# Reading a nanobody interface, substitution by substitution

A lone histidine, set on a helix and flanked by a glycine-containing strand and a short loop, marks this site on phosphopantetheine adenylyltransferase from Gammaproteobacteria.

Target sequence: MSTKAIYPGTFDPITNGHIDIVTRAASMFDKVVLAIAASPSKKPMFSLDERIALAEQATAHLVNVEVIGFQ

Starting nanobody: EVQLVESGGRLVRTGGSLRLSCAASGDTSSIYNVGWFRQAPGKEREVVAEINTRDGRAWHADFVKGRFTISRDNAKNTVYLQMNSLKPEDTAVYYCAAITLDGLFLDYEHWGQGTQVTVSS

Folding the sequences together gives this model.
Amino acid sequence: MSTKAIYPGTFDPITNGHIDIVTRAASMFDKVVLAIAASPSKKPMFSLDERIALAEQATAHLVNVEVIGFQ
Amino acid sequence: EVQLVESGGRLVRTGGSLRLSCAASGDTSSIYNVGWFRQAPGKEREVVAEINTRDGRAWHADFVKGRFTISRDNAKNTVYLQMNSLKPEDTAVYYCAAITLDGLFLDYEHWGQGTQVTVSS
Repeated sequence: MSTKAIYPGTFDPITNGHIDIVTRAASMFDKVVLAIAASPSKKPMFSLDERIALAEQATAHLVNVEVIGFQ
Repeated sequence: EVQLVESGGRLVRTGGSLRLSCAASGDTSSIYNVGWFRQAPGKEREVVAEINTRDGRAWHADFVKGRFTISRDNAKNTVYLQMNSLKPEDTAVYYCAAITLDGLFLDYEHWGQGTQVTVSS
């Protein structure tokens, strides 16, 4: 049975502390999804597209991590 | 709820040292990560250092590596930032913030009020 974890967050931007949490999850689950929230009320420093790109770069070494955006 | 209070910011000269403290209260057992962030006037907030409060693993930004050290004292629910070899570029308001595992989002959602560090030439 395949296991999946989903971690929603603003990730503005993703930090090494976030990456540590995701890395531990990637060792425990078949798939990990980072769901990056648009979060307009938090007035993020980076656009949603920028935060997705940064998170993808930061987790590229983890083959079972996927990054998506949502509203 | 978790509350964070920073202290220790002040005026120092270039080359000086400071130690900042981040005291946590409330539901402190839920804290997973604490980070130090800074924001200088007209600049974006940036992460300085982070520590996992459960196992003590720490990370430091490249621009402070070798000069700043994050550490913890879990008995006091306090995280420290030891700042050595201070430069004028380190002038900023310093904030601590926490990630808790009982939150809906994996975010630094709990922030202190900030403490001003000013480094004079």

All structures and outcomes here are computed predictions, and real binding may differ. Numbering runs sequentially along each chain, without an antibody scheme. Substitutions are always in the binder, and each variant is compared with its parent sequence, the best design so far.

## 1. N33L/Y108Q

In the binder, CDR1's Asn33 grazes target Gly17, and CDR3's Tyr108 rests against target His18. Is N33L/Y108Q expected to enhance or reduce affinity?

It is expected to reduce it sharply, and no reliable complex emerges. Losing the aromatic contact may matter, but either substitution could be responsible.

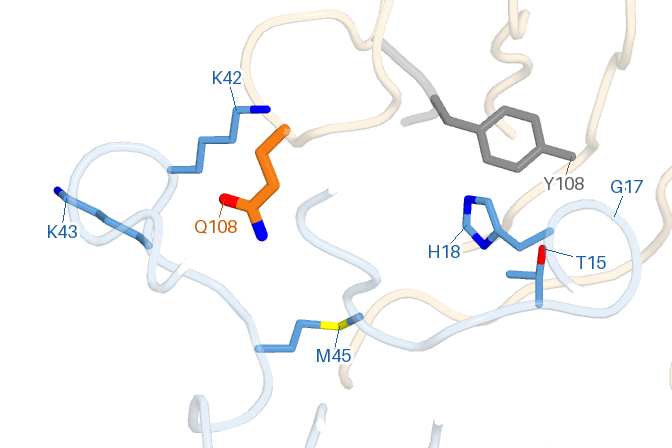
Y108Q is overlaid on the parent's pose, with the old side chain gray, the new one orange and target residues, including His18 and Lys42, blue. Throughout, dashed lines are the polar contacts of just the one model drawn; the text follows the consensus of the predictions, so the two can differ.

## 2. D107N

CDR3's Asp107 lies against target Gly9 and Thr10, hydrogen-bonds to that threonine's backbone and side chain, and forms a salt bridge with target Lys42. Does D107N leave binding intact?

No, predicted binding is severely impaired, with no dependable pose. Asparagine is nearly the same shape, so aspartate's charge or its paired acceptor oxygens probably matter.

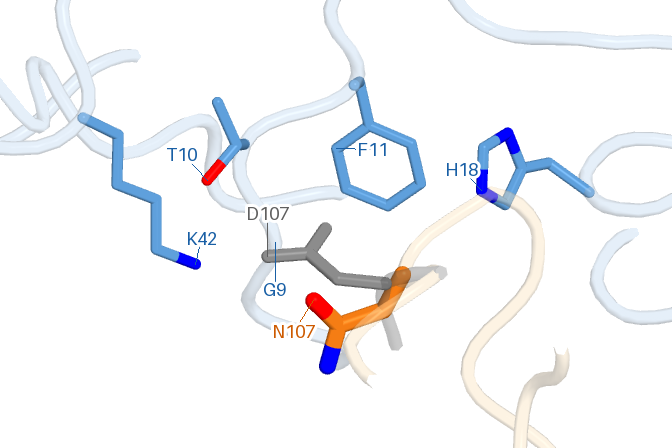
D107N is overlaid on the parent's pose near target Gly9, Thr10 and Lys42.

## 3. N33Y/E109D

Binder Asn33 only brushes target Gly17, while CDR3's Glu109 pairs with target Lys42. Does N33Y/E109D represent an improvement?

Yes, a predicted improvement, and it becomes the parent sequence. Tyr33 covers target Gly17, Asp20 and Ile21 and hydrogen-bonds to that aspartate, while Asp109 keeps the salt bridge. Elsewhere, binder Glu44, Arg45 and Ile99 gain contacts, and Leu106 and Asp107 lose some. Better coverage of the helix plausibly explains the gain, though neither substitution is tested alone.

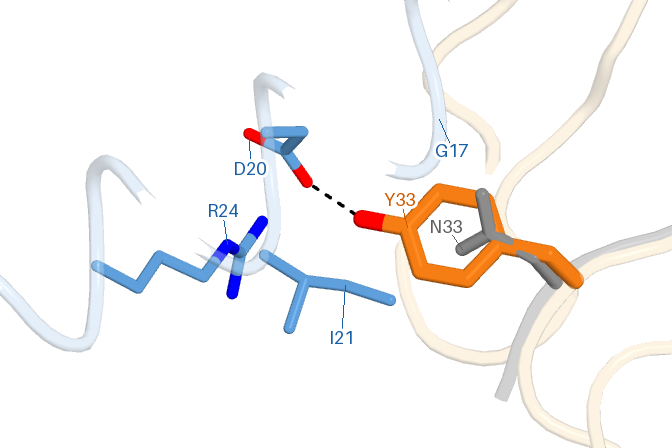
N33Y is shown with target Gly17, Asp20, Ile21 and Arg24.

## 4. Y32D/E50L

CDR1's Tyr32 leans on target Ile21. CDR2's Glu50 hydrogen-bonds to target Thr15 and the backbone of target Asn16 and Gly17. Should Y32D/E50L raise or lower affinity?

It is expected to lower it greatly, leaving the binder's placement uncertain. Both changes look mismatched: leucine's side chain cannot accept hydrogen bonds, and aspartate brings charge to a hydrophobic contact.

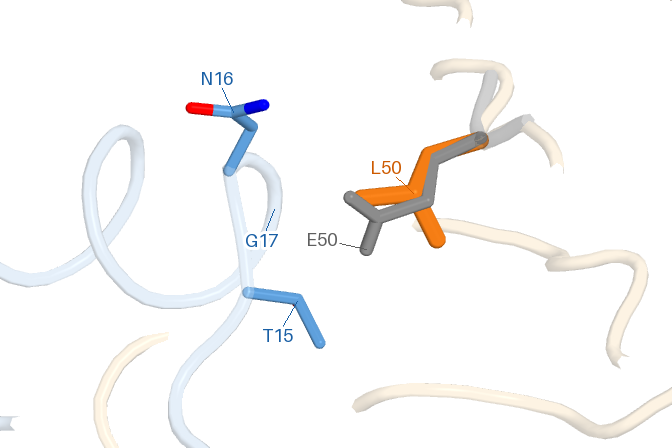
E50L is overlaid on the parent's pose beside target Thr15, Asn16 and Gly17.

## 5. D107L

Binder Asp107 now sits against target Gly9 and His18, hydrogen-bonding to that histidine and to the target backbone at Thr10 and Phe11. Does binding survive D107L?

No, modelled binding suffers badly, and no trustworthy pose remains. Leucine probably leaves these polar groups without a partner.

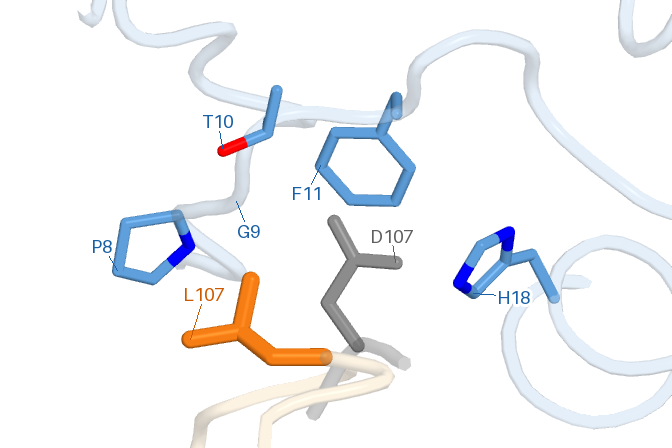
D107L appears among target Gly9, Thr10, Phe11 and His18.

## 6. D107G

D107G removes the binder side chain that engages target Gly9, Thr10, Phe11 and His18. Is this variant an improvement?

No, it is a large predicted regression, again without a credible complex. Glycine adds no bulk, which suggests that crowding alone does not explain the leucine result.

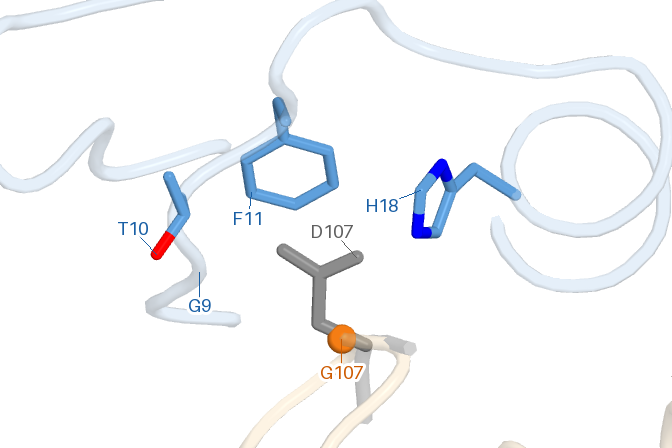
D107G is shown with target Gly9, Thr10, Phe11 and His18.

## 7. L104W/D107L

CDR3's Leu104 skims target Pro8, while binder Asp107 holds the neighbouring target loop. Is L104W/D107L expected to strengthen or weaken binding?

It is expected to weaken it drastically, with no convincing pose. D107L alone already does this, and tryptophan offers no rescue.

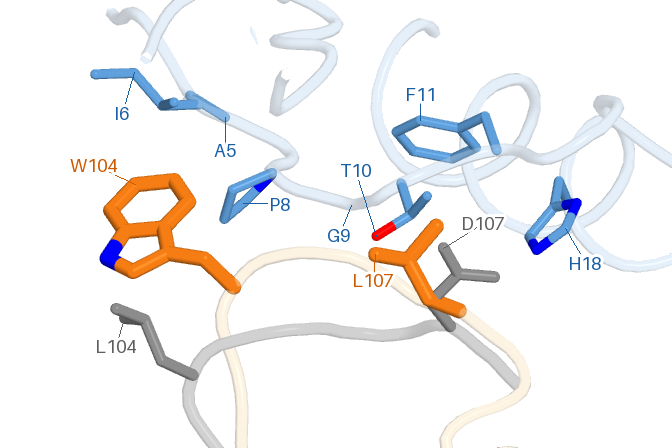
L104W/D107L is overlaid on the parent's pose near target Pro8, Thr10 and His18.

## 8. D55S/F105N

CDR2's Asp55 forms a salt bridge with target Arg24, and CDR3's Phe105 lies over target Pro8, Gly9 and Ala37. Does D55S/F105N preserve binding?

No, computed binding is much poorer. Ser55 has no lasting contact, and Asn105 reaches only target Pro8. Binder Leu106 gains contacts while framework Glu44 and Arg45 lose some. The missing charge pair and the smaller nonpolar surface may both contribute.

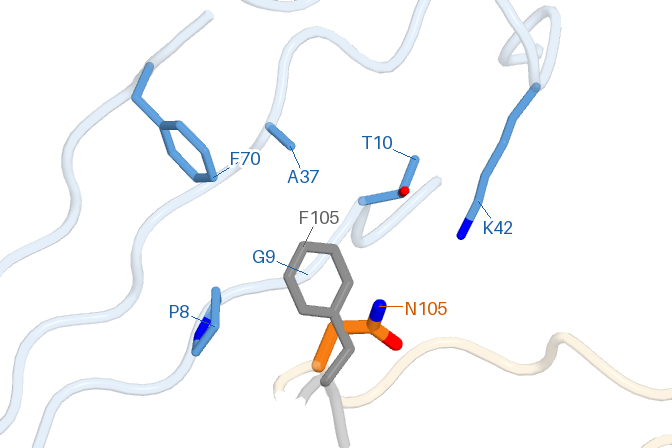
F105N is shown with target Pro8, Gly9, Ala37 and Phe70.

## 9. Y32E/E50Q

Binder Tyr32 touches target Ile21, and binder Glu50 hydrogen-bonds to target Thr15, Asn16 and Gly17. Does Y32E/E50Q improve binding?

No, the prediction is a steep regression with no settled pose. Backbone amides at the start of a helix often favor a carboxylate over neutral glutamine, although placing a charge beside target Ile21 could be equally costly.

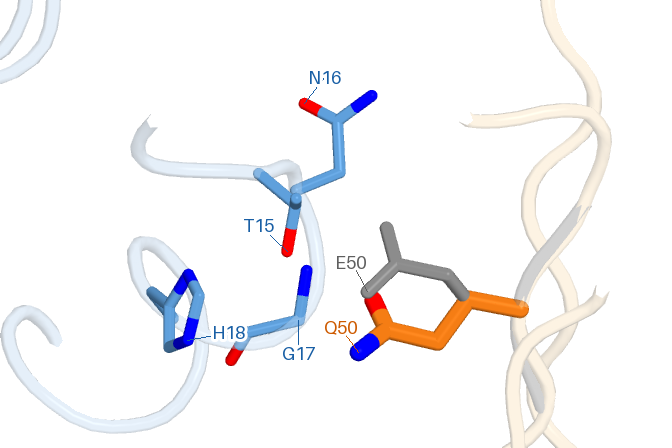
E50Q is overlaid on the parent's pose near target Thr15, Asn16 and Gly17.

## 10. D109K

D109K reverses the charge of the binder residue paired with target Lys42. Is it expected to enhance or reduce affinity?

It is expected to reduce it. Lys109 finds no steady partner, and contacts again shift from binder Glu44 and Arg45 toward Leu106. The broken salt bridge is the likely cause, though the penalty is milder than those at binder position 107.

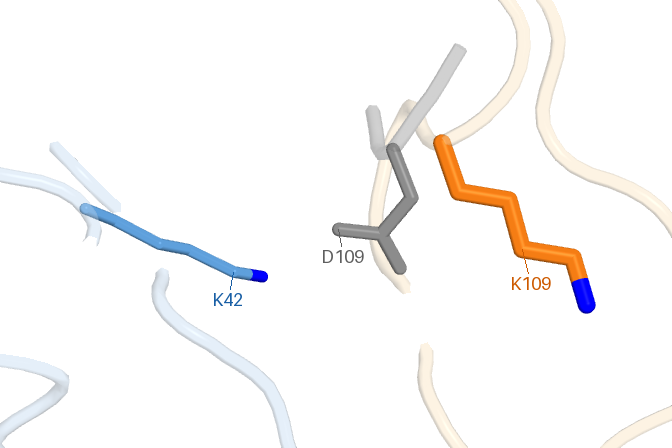
D109K appears beside target Lys42.

## 11. D55S/L101F

Binder Asp55 pairs with target Arg24, whereas CDR3's Leu101 has no consistent target contact. Does D55S/L101F leave binding intact?

No, predicted binding is heavily impaired. Neither new residue holds the target, and the same shift toward binder Leu106 recurs. Suspicion falls on the lost salt bridge, but Phe101 might also disturb its own loop.

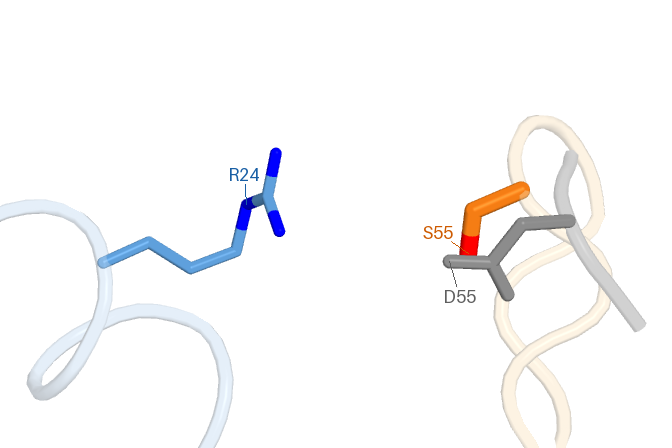
D55S is shown beside target Arg24.

## 12. I99F/L104H

In CDR3, Ile99 meets target Ile21 and Leu104 lightly touches target Pro8. Is I99F/L104H an improvement?

No, it is a major computed regression. Phe99 reaches target His18 as well as Ile21, and His104 stays peripheral. Binder Asn52 and Asp107 gain hydrogen bonds, while Arg45, Val47 and Leu106 lose contacts. The larger ring may unseat the binder, but the contacts give no clear explanation.

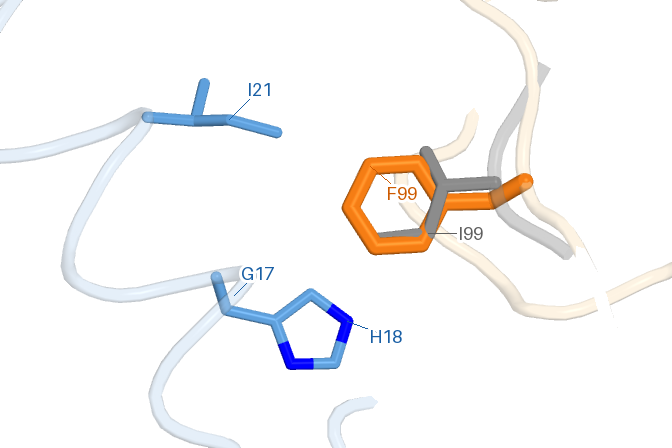
I99F is shown with target Gly17, His18 and Ile21.

## 13. R57K/L106H

CDR2's Arg57 pairs with target Asp20 but sits near the similarly charged target Arg24. CDR3's Leu106 touches target Tyr7 and Ile21, with a backbone hydrogen bond to the tyrosine. Does binding survive R57K/L106H?

Yes, and it is predicted to improve, making this the parent sequence. Lys57 keeps the salt bridge and nestles against target Asp20, still near the arginine. His106 retains the contacts with target Tyr7 but not Ile21, and binder Trp59 slips off target Asp20. These modest changes do not reveal which substitution helps.

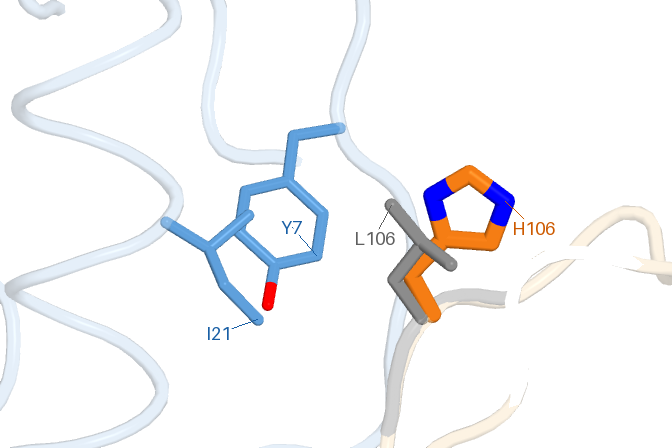
L106H appears with target Tyr7 and Ile21.

## 14. F105W

Binder Phe105 now covers target Pro8, Gly9, Ala37 and Phe70. Does F105W represent an improvement?

No, modelled binding is about the same, so phenylalanine stays. Tryptophan touches the same residues, suggesting that this patch accepts a larger aromatic ring without rewarding it.

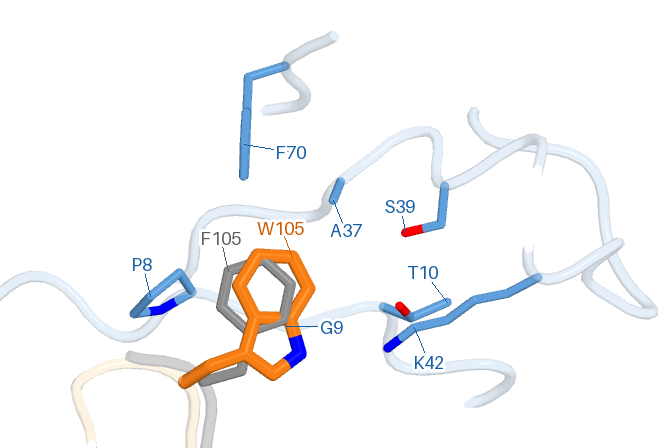
F105W is shown with target Pro8, Gly9, Ala37 and Phe70.

## 15. D55G/H106L

Binder Asp55 pairs with target Arg24, and binder His106 engages target Tyr7. Should D55G/H106L raise or lower affinity?

It is expected to lower it substantially. Leu106 keeps the tyrosine contacts, but Gly55 loses the salt bridge, and binder Lys57 and Ile99 lose packing. Every variant lacking Asp55 fares poorly, which implicates that charge pair, although each carries a second substitution.

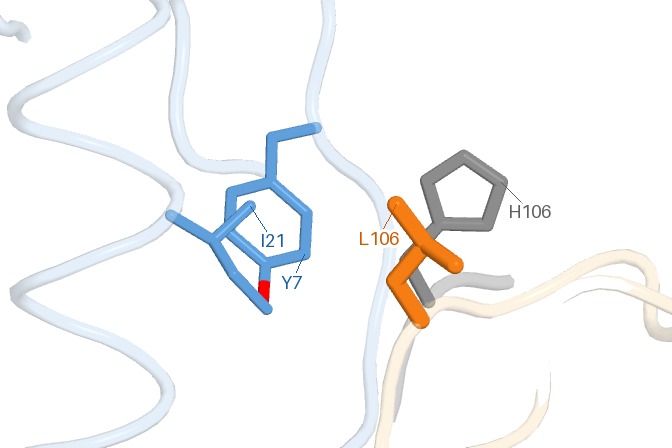
H106L is shown with target Tyr7 and Ile21.

## 16. E50T/D109I

Binder Glu50 hydrogen-bonds to target Thr15, Asn16 and Gly17, while binder Asp109 pairs with target Lys42. Does E50T/D109I preserve binding?

No, predicted binding deteriorates severely, and the binder cannot be placed reliably. Threonine probably lacks the reach and charge to cap the helix, and isoleucine cannot form a salt bridge.

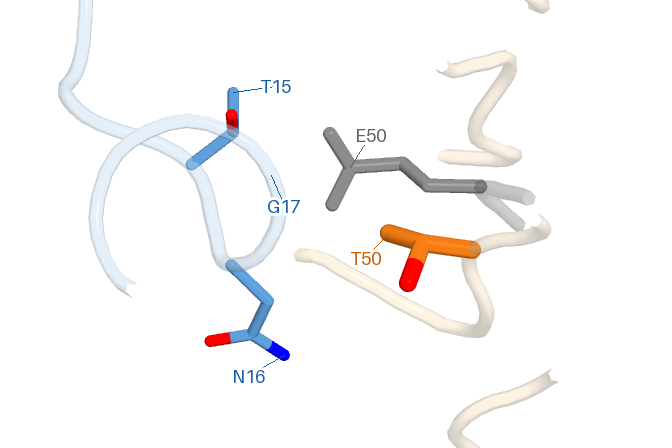
E50T appears beside target Thr15, Asn16 and Gly17.

## 17. W59Y

CDR2's Trp59 rests on target Asn16. Is W59Y an improvement?

Yes, a predicted improvement, and it is carried forward. Tyr59 touches both Asn16 and Asp20 of the target. Binder Glu50 gains packing against target Thr15, while binder Lys57 loses its packing against target Asp20. The smaller ring may fit this polar helix surface more comfortably.

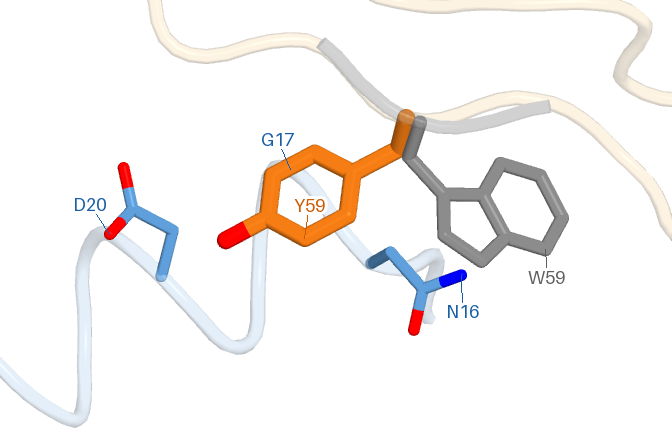
W59Y is shown with target Asn16, Gly17 and Asp20.

## 18. D107S

Binder Asp107 still touches target Gly9 and hydrogen-bonds to target His18 and the backbone of Thr10 and Phe11. Is D107S expected to enhance or reduce affinity?

It is expected to reduce it greatly. Ser107 keeps only the bond to target Thr10, and binder Phe105 loses touch with target Pro8. A hydroxyl apparently cannot sustain the carboxylate's network.

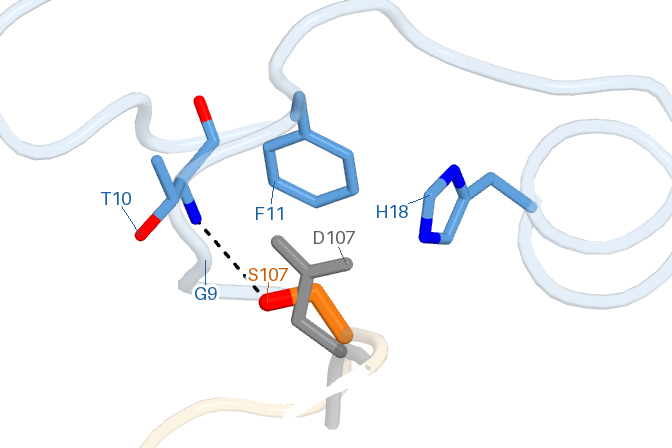
D107S appears among target Gly9, Thr10, Phe11 and His18.

## What this target wants

The best design is variant 17, which carries N33Y/R57K/W59Y/L106H/E109D and is predicted to bind far better than the start, with a confidently modelled interface.

Final sequence: EVQLVESGGRLVRTGGSLRLSCAASGDTSSIYYVGWFRQAPGKEREVVAEINTRDGKAYHADFVKGRFTISRDNAKNTVYLQMNSLKPEDTAVYYCAAITLDGLFHDYDHWGQGTQVTVSS

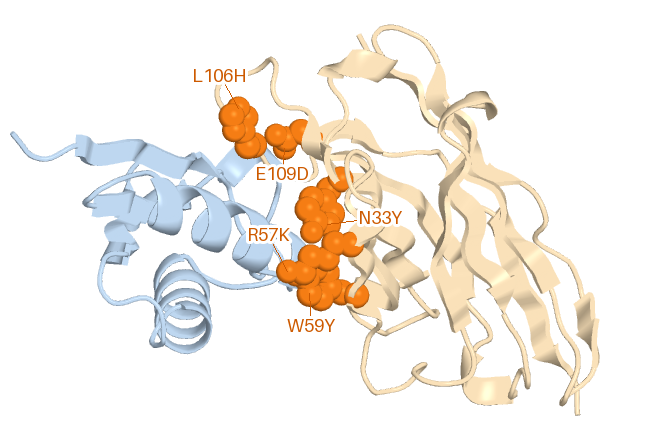
The whole final complex shows the target in pale blue and the binder in pale orange, with side chains that differ from the start as orange spheres.

The predictions favor well-placed acidic side chains on the binder. The clearest case is Asp107, facing target His18 and the loop backbone, where every replacement tried is very costly. An acid at 109 suits target Lys42. Glu50 at the start of the target helix and Asp55 opposite target Arg24 also appear important, though that evidence comes from paired substitutions.

Around these charges, the predictions favor aromatic binder residues: tyrosines at 32, 33, 59 and 108 along the target helix, and phenylalanine or tryptophan at 105 over the target strands. The best design also has Lys57 beside target Asp20, Ile99 on target Ile21 and His106 against target Tyr7, though their separate contributions are unresolved.

The predictions argue against neutralizing or reversing the acids and, less certainly, against trading the aromatic rings for smaller polar groups or adding bulk at binder position 99.